# Substitutions in a nanobody designed against a bacterial DUF86 domain-containing protein

Target, a bacterial DUF86 domain-containing protein: MKSNKTYLQHILEMISRIESATSGGKDAFVGSALHQDAVLRNLHTMTETTQRLSADFKKSNPEIEWATLAAFRNVLVHDYLGIDIEVVWAVVTKDIPDFKGKISKILSDLA

Starting nanobody (VHH): DVQLVESGGGLVQPGGSLRLSCAASESIIVKSPMAWYRQGPGEQRELVAVITVLGSKQYADSVKGRFTISRDNAKNMVYLLMSNLRPEDTAVYYCNRYNKSPWGQGTQVTVSS

In silico complex, binder last:
């Protein structure tokens, strides 16, 4: 059984892969099925990994909207083809930086 | 085909509060950024608040600290809690998903003494 610390490290790794796949800007992202698939894959794995964090850990970190992450994971699993790629770009540019910052701070505090 | 219906507007005194509601016809609140916009008389529609897919919240500088956007995914609802209202907040308020047509009819907020 992996620790909460290990899961947080995996989340940051998946974010790093998302960042790499979107570093070319919006037009490049919208025009590349390869980068779109990489981002969707890592968003799915990232949100699934958040579900493995312990209940007590999530309770101690309420600044992260855990239920919203779970709801988004369900969209990625059950409505994959219905996801608007503009929404994916918005998640990457508007959500991921904030989420990364929160995860990084929590990880730093555990060290 | 998604329908968004705004409600909760009204006449309120300066310093007062209102809670606007945005009802969605289906489960799109978790699939899209949601936003509140407003348009005063003779003005362009301006962005007021955004709640992102993963729950980050952003506000226009003119409303920071006074307005709060929120959502209830189970009810397919988005809200705008407006506190310490000022006459310049007078406008028709619209709920929209990432500035997509078509727009609803909006809900009028009037702040006057």
């Amino acid at each position: 059984m992996k620790s909460n610390k290990t899961y947080l490290q995996h989340i940051l790794e998946m974010i790093s892969r998302i960042e790499s796949a979107t570093s070319g800007g919006k037009d490049a992202f919208v025009g590349s099925a390869l980068h779109q698939d990489a981002v969707l894959r890592n968003l799915h794995t990232m949100t699934e990994t958040t579900q493995r964090l312990s209940a007590d850990f999530k309770k101690s970190n309420p600044e992260i909207e855990w239920a919203t992450l779970a709801a988004f994971r369900n969209v990625l699993v059950h409505d994959y083809l219905g996801i608007d790629i503009e929404v994916v770009w918005a998640v990457v540019t508007k959500d991921i930086p904030d989420f990364k910052g929160k995860i990084s701070k929590i990880l730093s505090d555990l060290a | 085909d998604v329908q968004l219906v705004e409600s909760g507007g009204g006449l309120v005194q300066p310093g007062g509060s209102l809670r606007l509601s945005c009802a969605a016809s289906e489960s799109i609140i978790v699939k899209s950024p949601m936003a509140w916009y407003r348009q005063g008389p003779g003005e362009q529609r301006e962005l007021v608040a955004v709640i992102t897919v993963l729950g980050s919240k952003q506000y226009a500088d003119s409303v920071k600290g006074r307005f709060t956007i929120s959502r209830d995914n189970a009810k397919n609802m988005v809200y705008l809690l407006m506190s310490n209202l000022r006459p310049e907040d007078t406008a028709v308020y619209y709920c929209n998903r990432y500035n997509k047509s078509p727009w609803g009819q909006g809900t009028q907020v009037t702040v006057s003494s």

The site is mostly helical. Target residues Leu69, Ala71, Phe72, Val75, Val87, Ala90 and Val91 form a hydrophobic surface, bordered by Lys94 and the acidic Glu65, Asp79, Asp84, Asp95 and Asp98.

In the starting nanobody, CDR1 residues Val30, Lys31 and Pro33 contact target Ala71, Val75 and Val87, respectively. In CDR2, Val53 and Leu54 cover target Phe72 and Val91, while Thr52 and Ser56 hydrogen-bond to target Asp95 and Asp98. Nanobody Lys31 and CDR3 Lys100 form salt bridges with target Asp79 and Asp84.

Numbering is sequential along each chain and follows no antibody scheme. All structures and binding effects are computed, not measured. Substitutions are always in the nanobody, and each candidate is compared with the parent sequence, the best design up to that point.

## Lys31Ile and Leu54Thr

With Lys31Ile in CDR1 and Leu54Thr in CDR2, predicted affinity falls. The candidate cannot be placed reliably on the target. Isoleucine cannot keep the salt bridge to target Asp79, and threonine offers less hydrophobic surface than Leu54 presents to target Leu69, Phe72 and Val91. Either loss could be responsible.

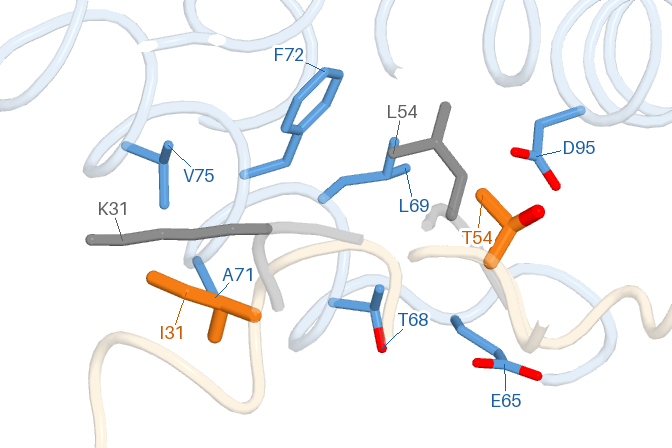
Lys31Ile and Leu54Thr near target Leu69, Phe72, Val75 and Asp95, with old side chains in gray, new ones in orange and target residues in blue. Throughout, dashed lines are the polar contacts of just the one model drawn; the text counts only contacts that most of the models share.

## Thr52Ile and Ser56Asp

The candidate combining Thr52Ile and Ser56Asp in CDR2 is predicted to bind more weakly. Its position on the target is also uncertain. Both substitutions remove a hydroxyl that hydrogen-bonds to a target aspartate, and Asp56 may add repulsion from target Asp95 and Asp98.

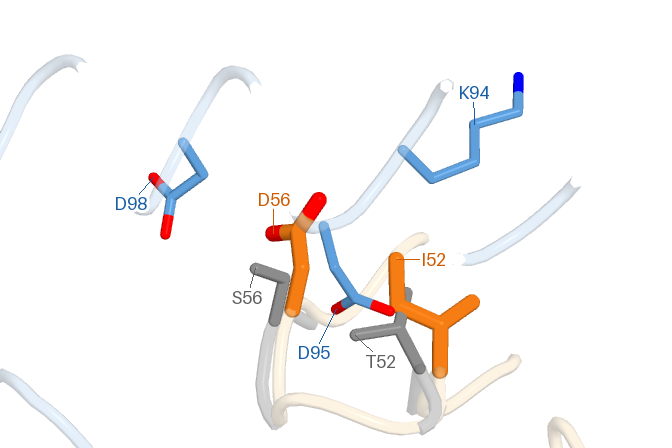
Thr52Ile and Ser56Asp with target Lys94, Asp95 and Asp98.

## Gly55Leu and Ser56Thr

Together, the CDR2 substitutions Gly55Leu and Ser56Thr are predicted to be neutral. Leu55 rests against target Glu65 and Thr68, which glycine only grazes. Thr56 hydrogen-bonds to target Asp95 instead of Asp98, and nanobody Thr52, Gln58 and Tyr98 gain contacts with target Lys94. The added contacts bring no net advantage, and the parent sequence stays.

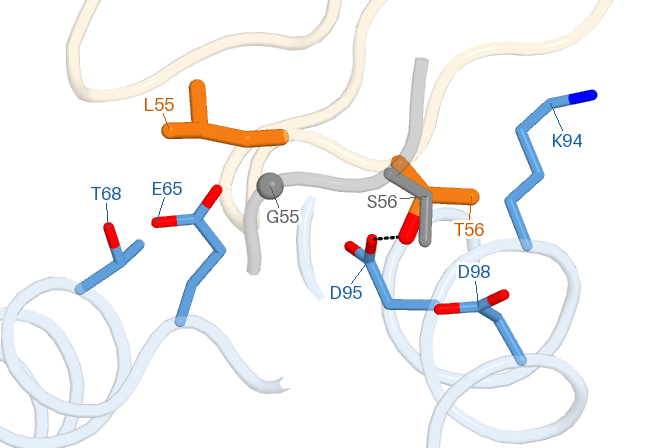
Gly55Leu and Ser56Thr with target Glu65, Thr68, Asp95 and Asp98.

## Ser56Thr

Ser56Thr alone leaves predicted affinity essentially unchanged. The hydrogen bond again moves from target Asp98 to Asp95, and nanobody Tyr98 gains one to target Lys94. Threonine preserves the hydroxyl, so one polar contact probably just replaces another. Ser56 is retained.

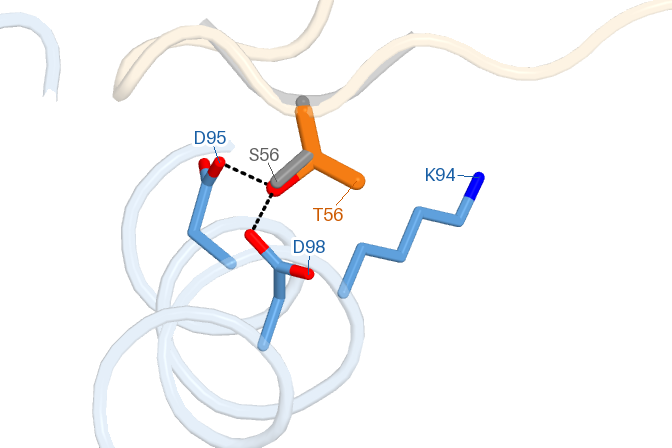
Ser56Thr with target Lys94, Asp95 and Asp98.

## Thr52Tyr and Asn99Lys

With Thr52Tyr in CDR2 and Asn99Lys in CDR3, predicted binding is much stronger. Position 52 gives up its hydrogen bond to target Asp95 and lies against target Ala90 and Lys94, whose methyl group and aliphatic chain suit an aromatic ring. The backbones of nanobody Gly55 and Ser56 gain hydrogen bonds to Asp95, and Ser56 gains another to the Lys94 backbone.

Neither Asn99 nor Lys99 makes a persistent target contact. This points toward the tyrosine, but the two effects are not separated. Both substitutions enter the parent sequence.

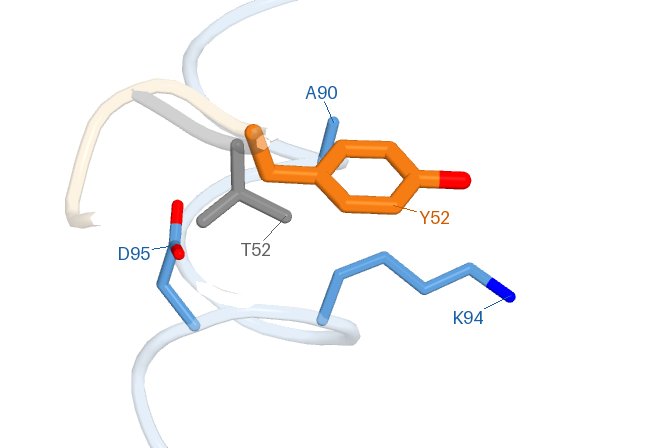
Thr52Tyr with target Ala90, Lys94 and Asp95.

## Pro33Thr

Pro33Thr in CDR1 is predicted to be beneficial. Proline sits against target Val87, whereas threonine only brushes Val87 and Ala90. Nanobody Val30 gains contact with target Val75, while framework Arg71 loses a salt bridge to target Glu65 and framework Asn73 loses a hydrogen bond to target Thr68. These contacts do not clearly explain the gain, although removing proline may let CDR1 settle differently. Thr33 is carried forward.

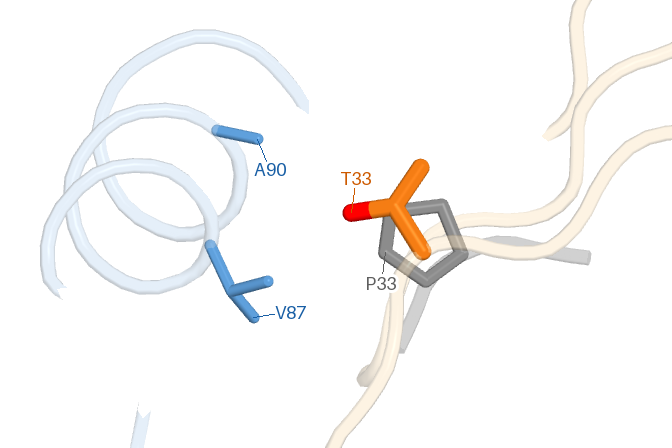
Pro33Thr with target Val87 and Ala90.

## Ser56Thr and Gln58Asp

Predicted binding is about the same with Ser56Thr and Gln58Asp in CDR2. Asp58 turns a marginal contact with target Lys94 into a salt bridge. Thr56 keeps the hydrogen bonds to target Asp95 but loses the one to the Lys94 backbone. The changes may offset each other, or an exposed salt bridge may add little. Neither is adopted.

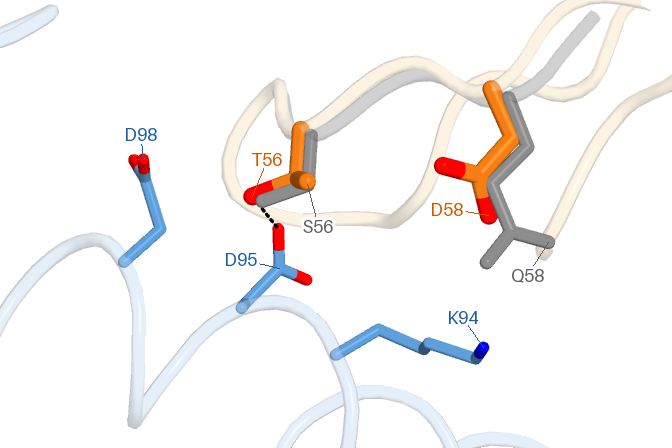
Ser56Thr and Gln58Asp with target Lys94, Asp95 and Asp98.

## Lys31Tyr and Val53Leu

Pairing Lys31Tyr in CDR1 with Val53Leu in CDR2 lowers predicted affinity. Tyr31 touches target Val75 and Asp79 but cannot form the salt bridge. Leu53 keeps the contacts of valine and also reaches target Val87. The lost charge pair is the more apparent cost, though a penalty from the larger Leu53 cannot be excluded.

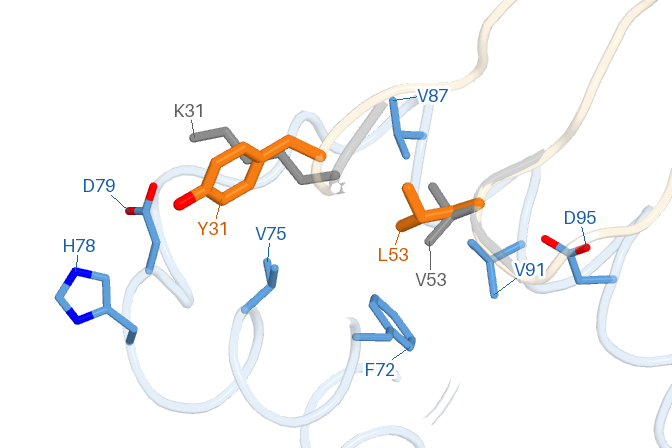
Lys31Tyr and Val53Leu with target Phe72, Val75, Asp79, Val87 and Val91.

## Lys31Trp

The Lys31Trp candidate is predicted to bind far more weakly. Tryptophan extends the CDR1 contact from target Val75 to Ala71 and Phe72, but the salt bridge to Asp79 disappears. This single substitution suggests that extra hydrophobic contact cannot replace the positive charge here.

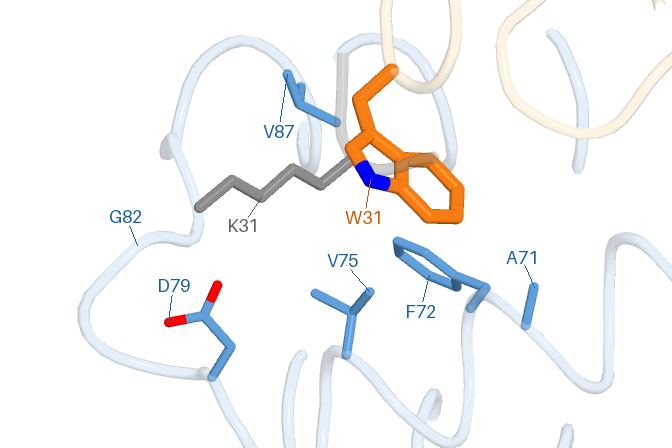
Lys31Trp with target Ala71, Phe72, Val75 and Asp79.

## Leu54Asn

Predicted affinity falls sharply with Leu54Asn in CDR2. No dependable bound arrangement emerges. In the parent sequence, leucine contacts target Leu69, Phe72, Val91 and Asp95. Asparagine is similar in size but polar, and burying its amide on this largely hydrophobic surface is probably costly.

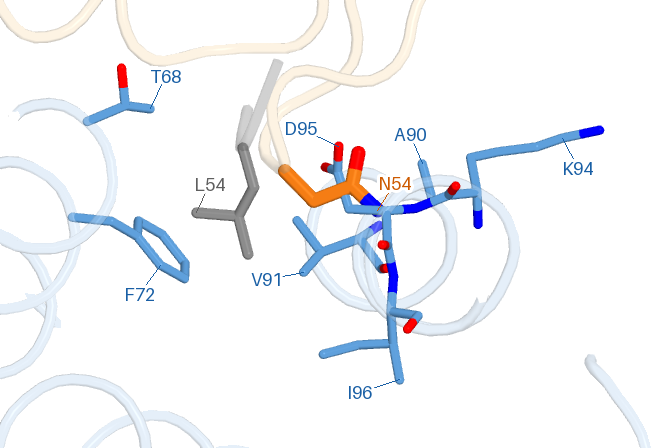
Leu54Asn, overlaid on the pose of the parent sequence, with target Phe72, Val91 and Asp95.

## Lys31Gln and Tyr52Met

The combination of Lys31Gln in CDR1 and Tyr52Met in CDR2 is predicted to be strongly deleterious. Gln31 still touches target Val75 but lacks the charge to pair with Asp79. Met52 contacts target Lys94 and Asp95 and leaves Ala90.

Nanobody Lys100 also loses its salt bridge to target Asp84, and Ser56 its bond to the target Lys94 backbone. New contacts, including a salt bridge from nanobody Lys57 to target Glu65, evidently do not compensate. The loss cannot be assigned to one substitution.

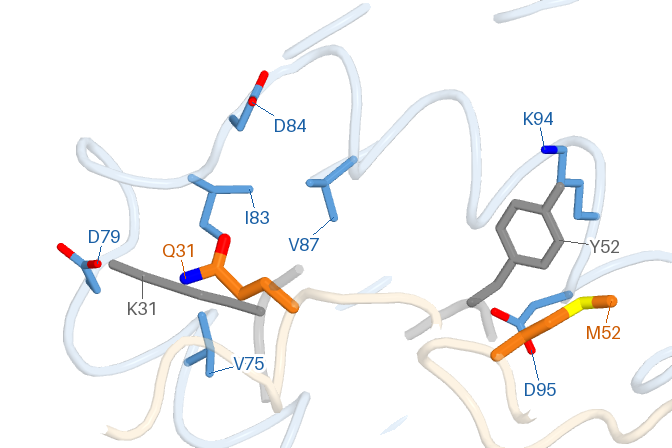
Lys31Gln and Tyr52Met with target Val75, Asp79, Asp84, Lys94 and Asp95.

## Gly55Asp

Gly55Asp in CDR2 has no appreciable effect on predicted binding. The backbone hydrogen bond to target Asp95 is lost. The aspartate contacts and hydrogen-bonds to target Thr68, but also lies against the like-charged Glu65. Gains and costs plausibly balance, and Gly55 remains.

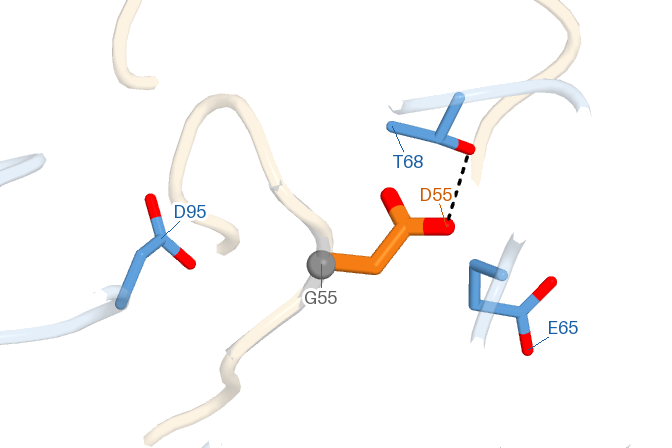
Gly55Asp with target Glu65, Thr68 and Asp95.

## Tyr52Asp

With Tyr52Asp in CDR2, predicted binding is much weaker. The modelled complex is too uncertain to assign contacts. Aspartate removes the ring that covers target Ala90 and Lys94 and would put a negative charge near Asp95. Both may matter, and the nearby lysine appears insufficient to make an acid favorable.

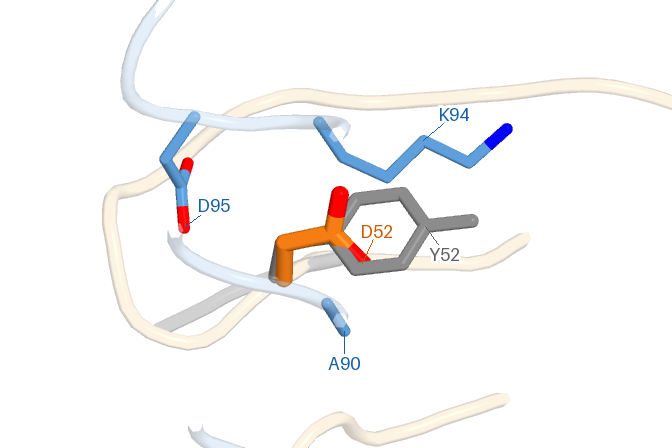
Tyr52Asp, overlaid on the pose of the parent sequence, with target Ala90, Lys94 and Asp95.

## Val53Pro

Val53Pro in CDR2 is predicted to be deleterious. Proline keeps the contacts with target Phe72 and Val91 but loses the backbone hydrogen bond to Asp95. Its lack of an amide hydrogen is a likely cause, and its ring may also constrain the loop.

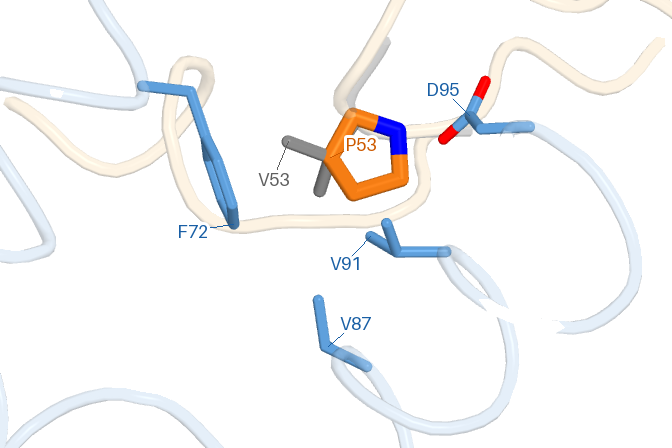
Val53Pro with target Phe72, Val91 and Asp95.

## Lys31Phe and Ser32Val

Lys31Phe and Ser32Val, both in CDR1, produce a large fall in predicted affinity. Like tryptophan, Phe31 contacts target Ala71, Phe72 and Val75 at the expense of the Asp79 salt bridge. Val32 loses the faint contact of serine with target Val87.

Nanobody Val30 withdraws from target Ala71 and Val75, and Tyr52 from Ala90, while Val53 and Ser56 gain contacts with target Val87 and Asp98. The result fits a need for charge at position 31, although Val32 may contribute.

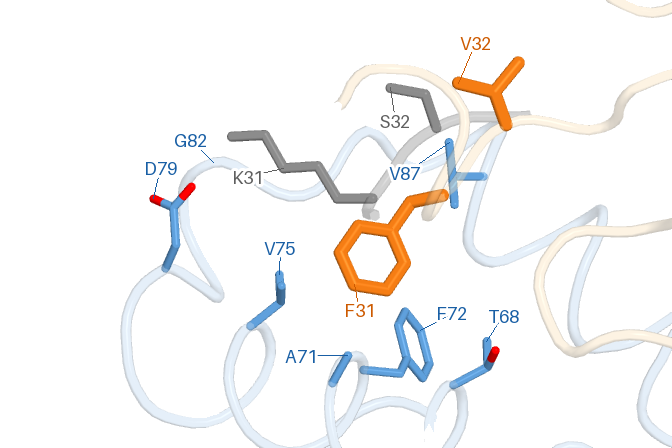
Lys31Phe and Ser32Val with target Ala71, Phe72, Val75, Asp79 and Val87.

## Ser56Asp

With Ser56Asp alone in CDR2, the nanobody is predicted to bind more weakly. The backbone hydrogen bond to target Asp95 survives, but the side-chain bond to Asp95 and the bond to the Lys94 backbone do not. The new carboxylate also approaches target Asp98. Since threonine is tolerated here, the position appears to prefer a neutral hydroxyl.

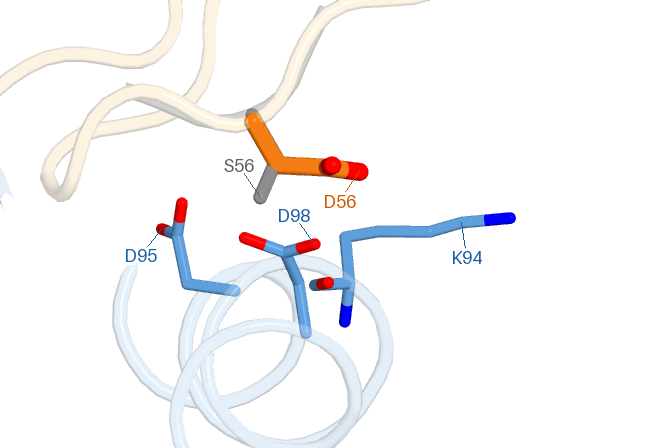
Ser56Asp with target Lys94, Asp95 and Asp98.

## Final design

The best design carries Pro33Thr, Thr52Tyr and Asn99Lys. It is predicted to bind much more tightly than the starting nanobody, and its interface is modelled with confidence.

Final nanobody: DVQLVESGGGLVQPGGSLRLSCAASESIIVKSTMAWYRQGPGEQRELVAVIYVLGSKQYADSVKGRFTISRDNAKNMVYLLMSNLRPEDTAVYYCNRYKKSPWGQGTQVTVSS

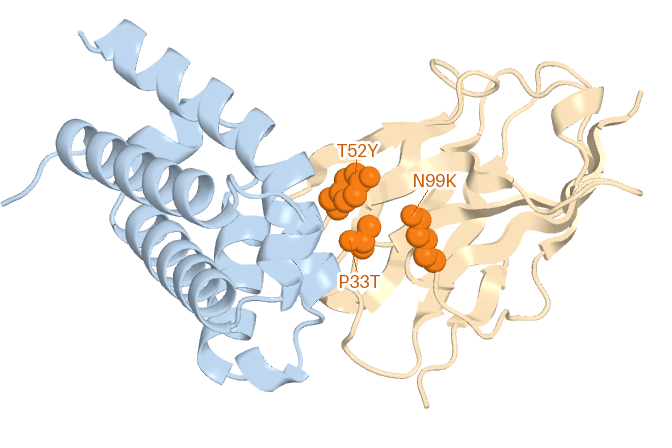
The final complex, with the target in pale blue, the nanobody in pale orange and side chains that differ from the start as orange spheres.

## What the predictions favor

The predictions favor a hydrophobic CDR2 tip, with nanobody Val53 and Leu54 on target Phe72 and Val91 and Tyr52 across target Ala90 and Lys94. The backbone of nanobody residues 53 to 56 hydrogen-bonds to target Asp95, supported by a hydroxyl side chain at 56. Position 55 is more permissive, accommodating leucine or aspartate without predicted gain.

In CDR1, nanobody Val30 covers target Ala71 and Val75, and threonine is preferred to proline at 33. Lys31 pairs with target Asp79, and every candidate lacking it has weaker predicted binding, although only tryptophan is tested alone. CDR3 Lys100 pairs with target Asp84, but its importance is not tested directly.

The predictions argue against uncharged replacements for Lys31, polar side chains at 54, proline at 53 and aspartate at 52 or 56. Added hydrophobic contact is not expected to pay when it costs the salt bridge to target Asp79.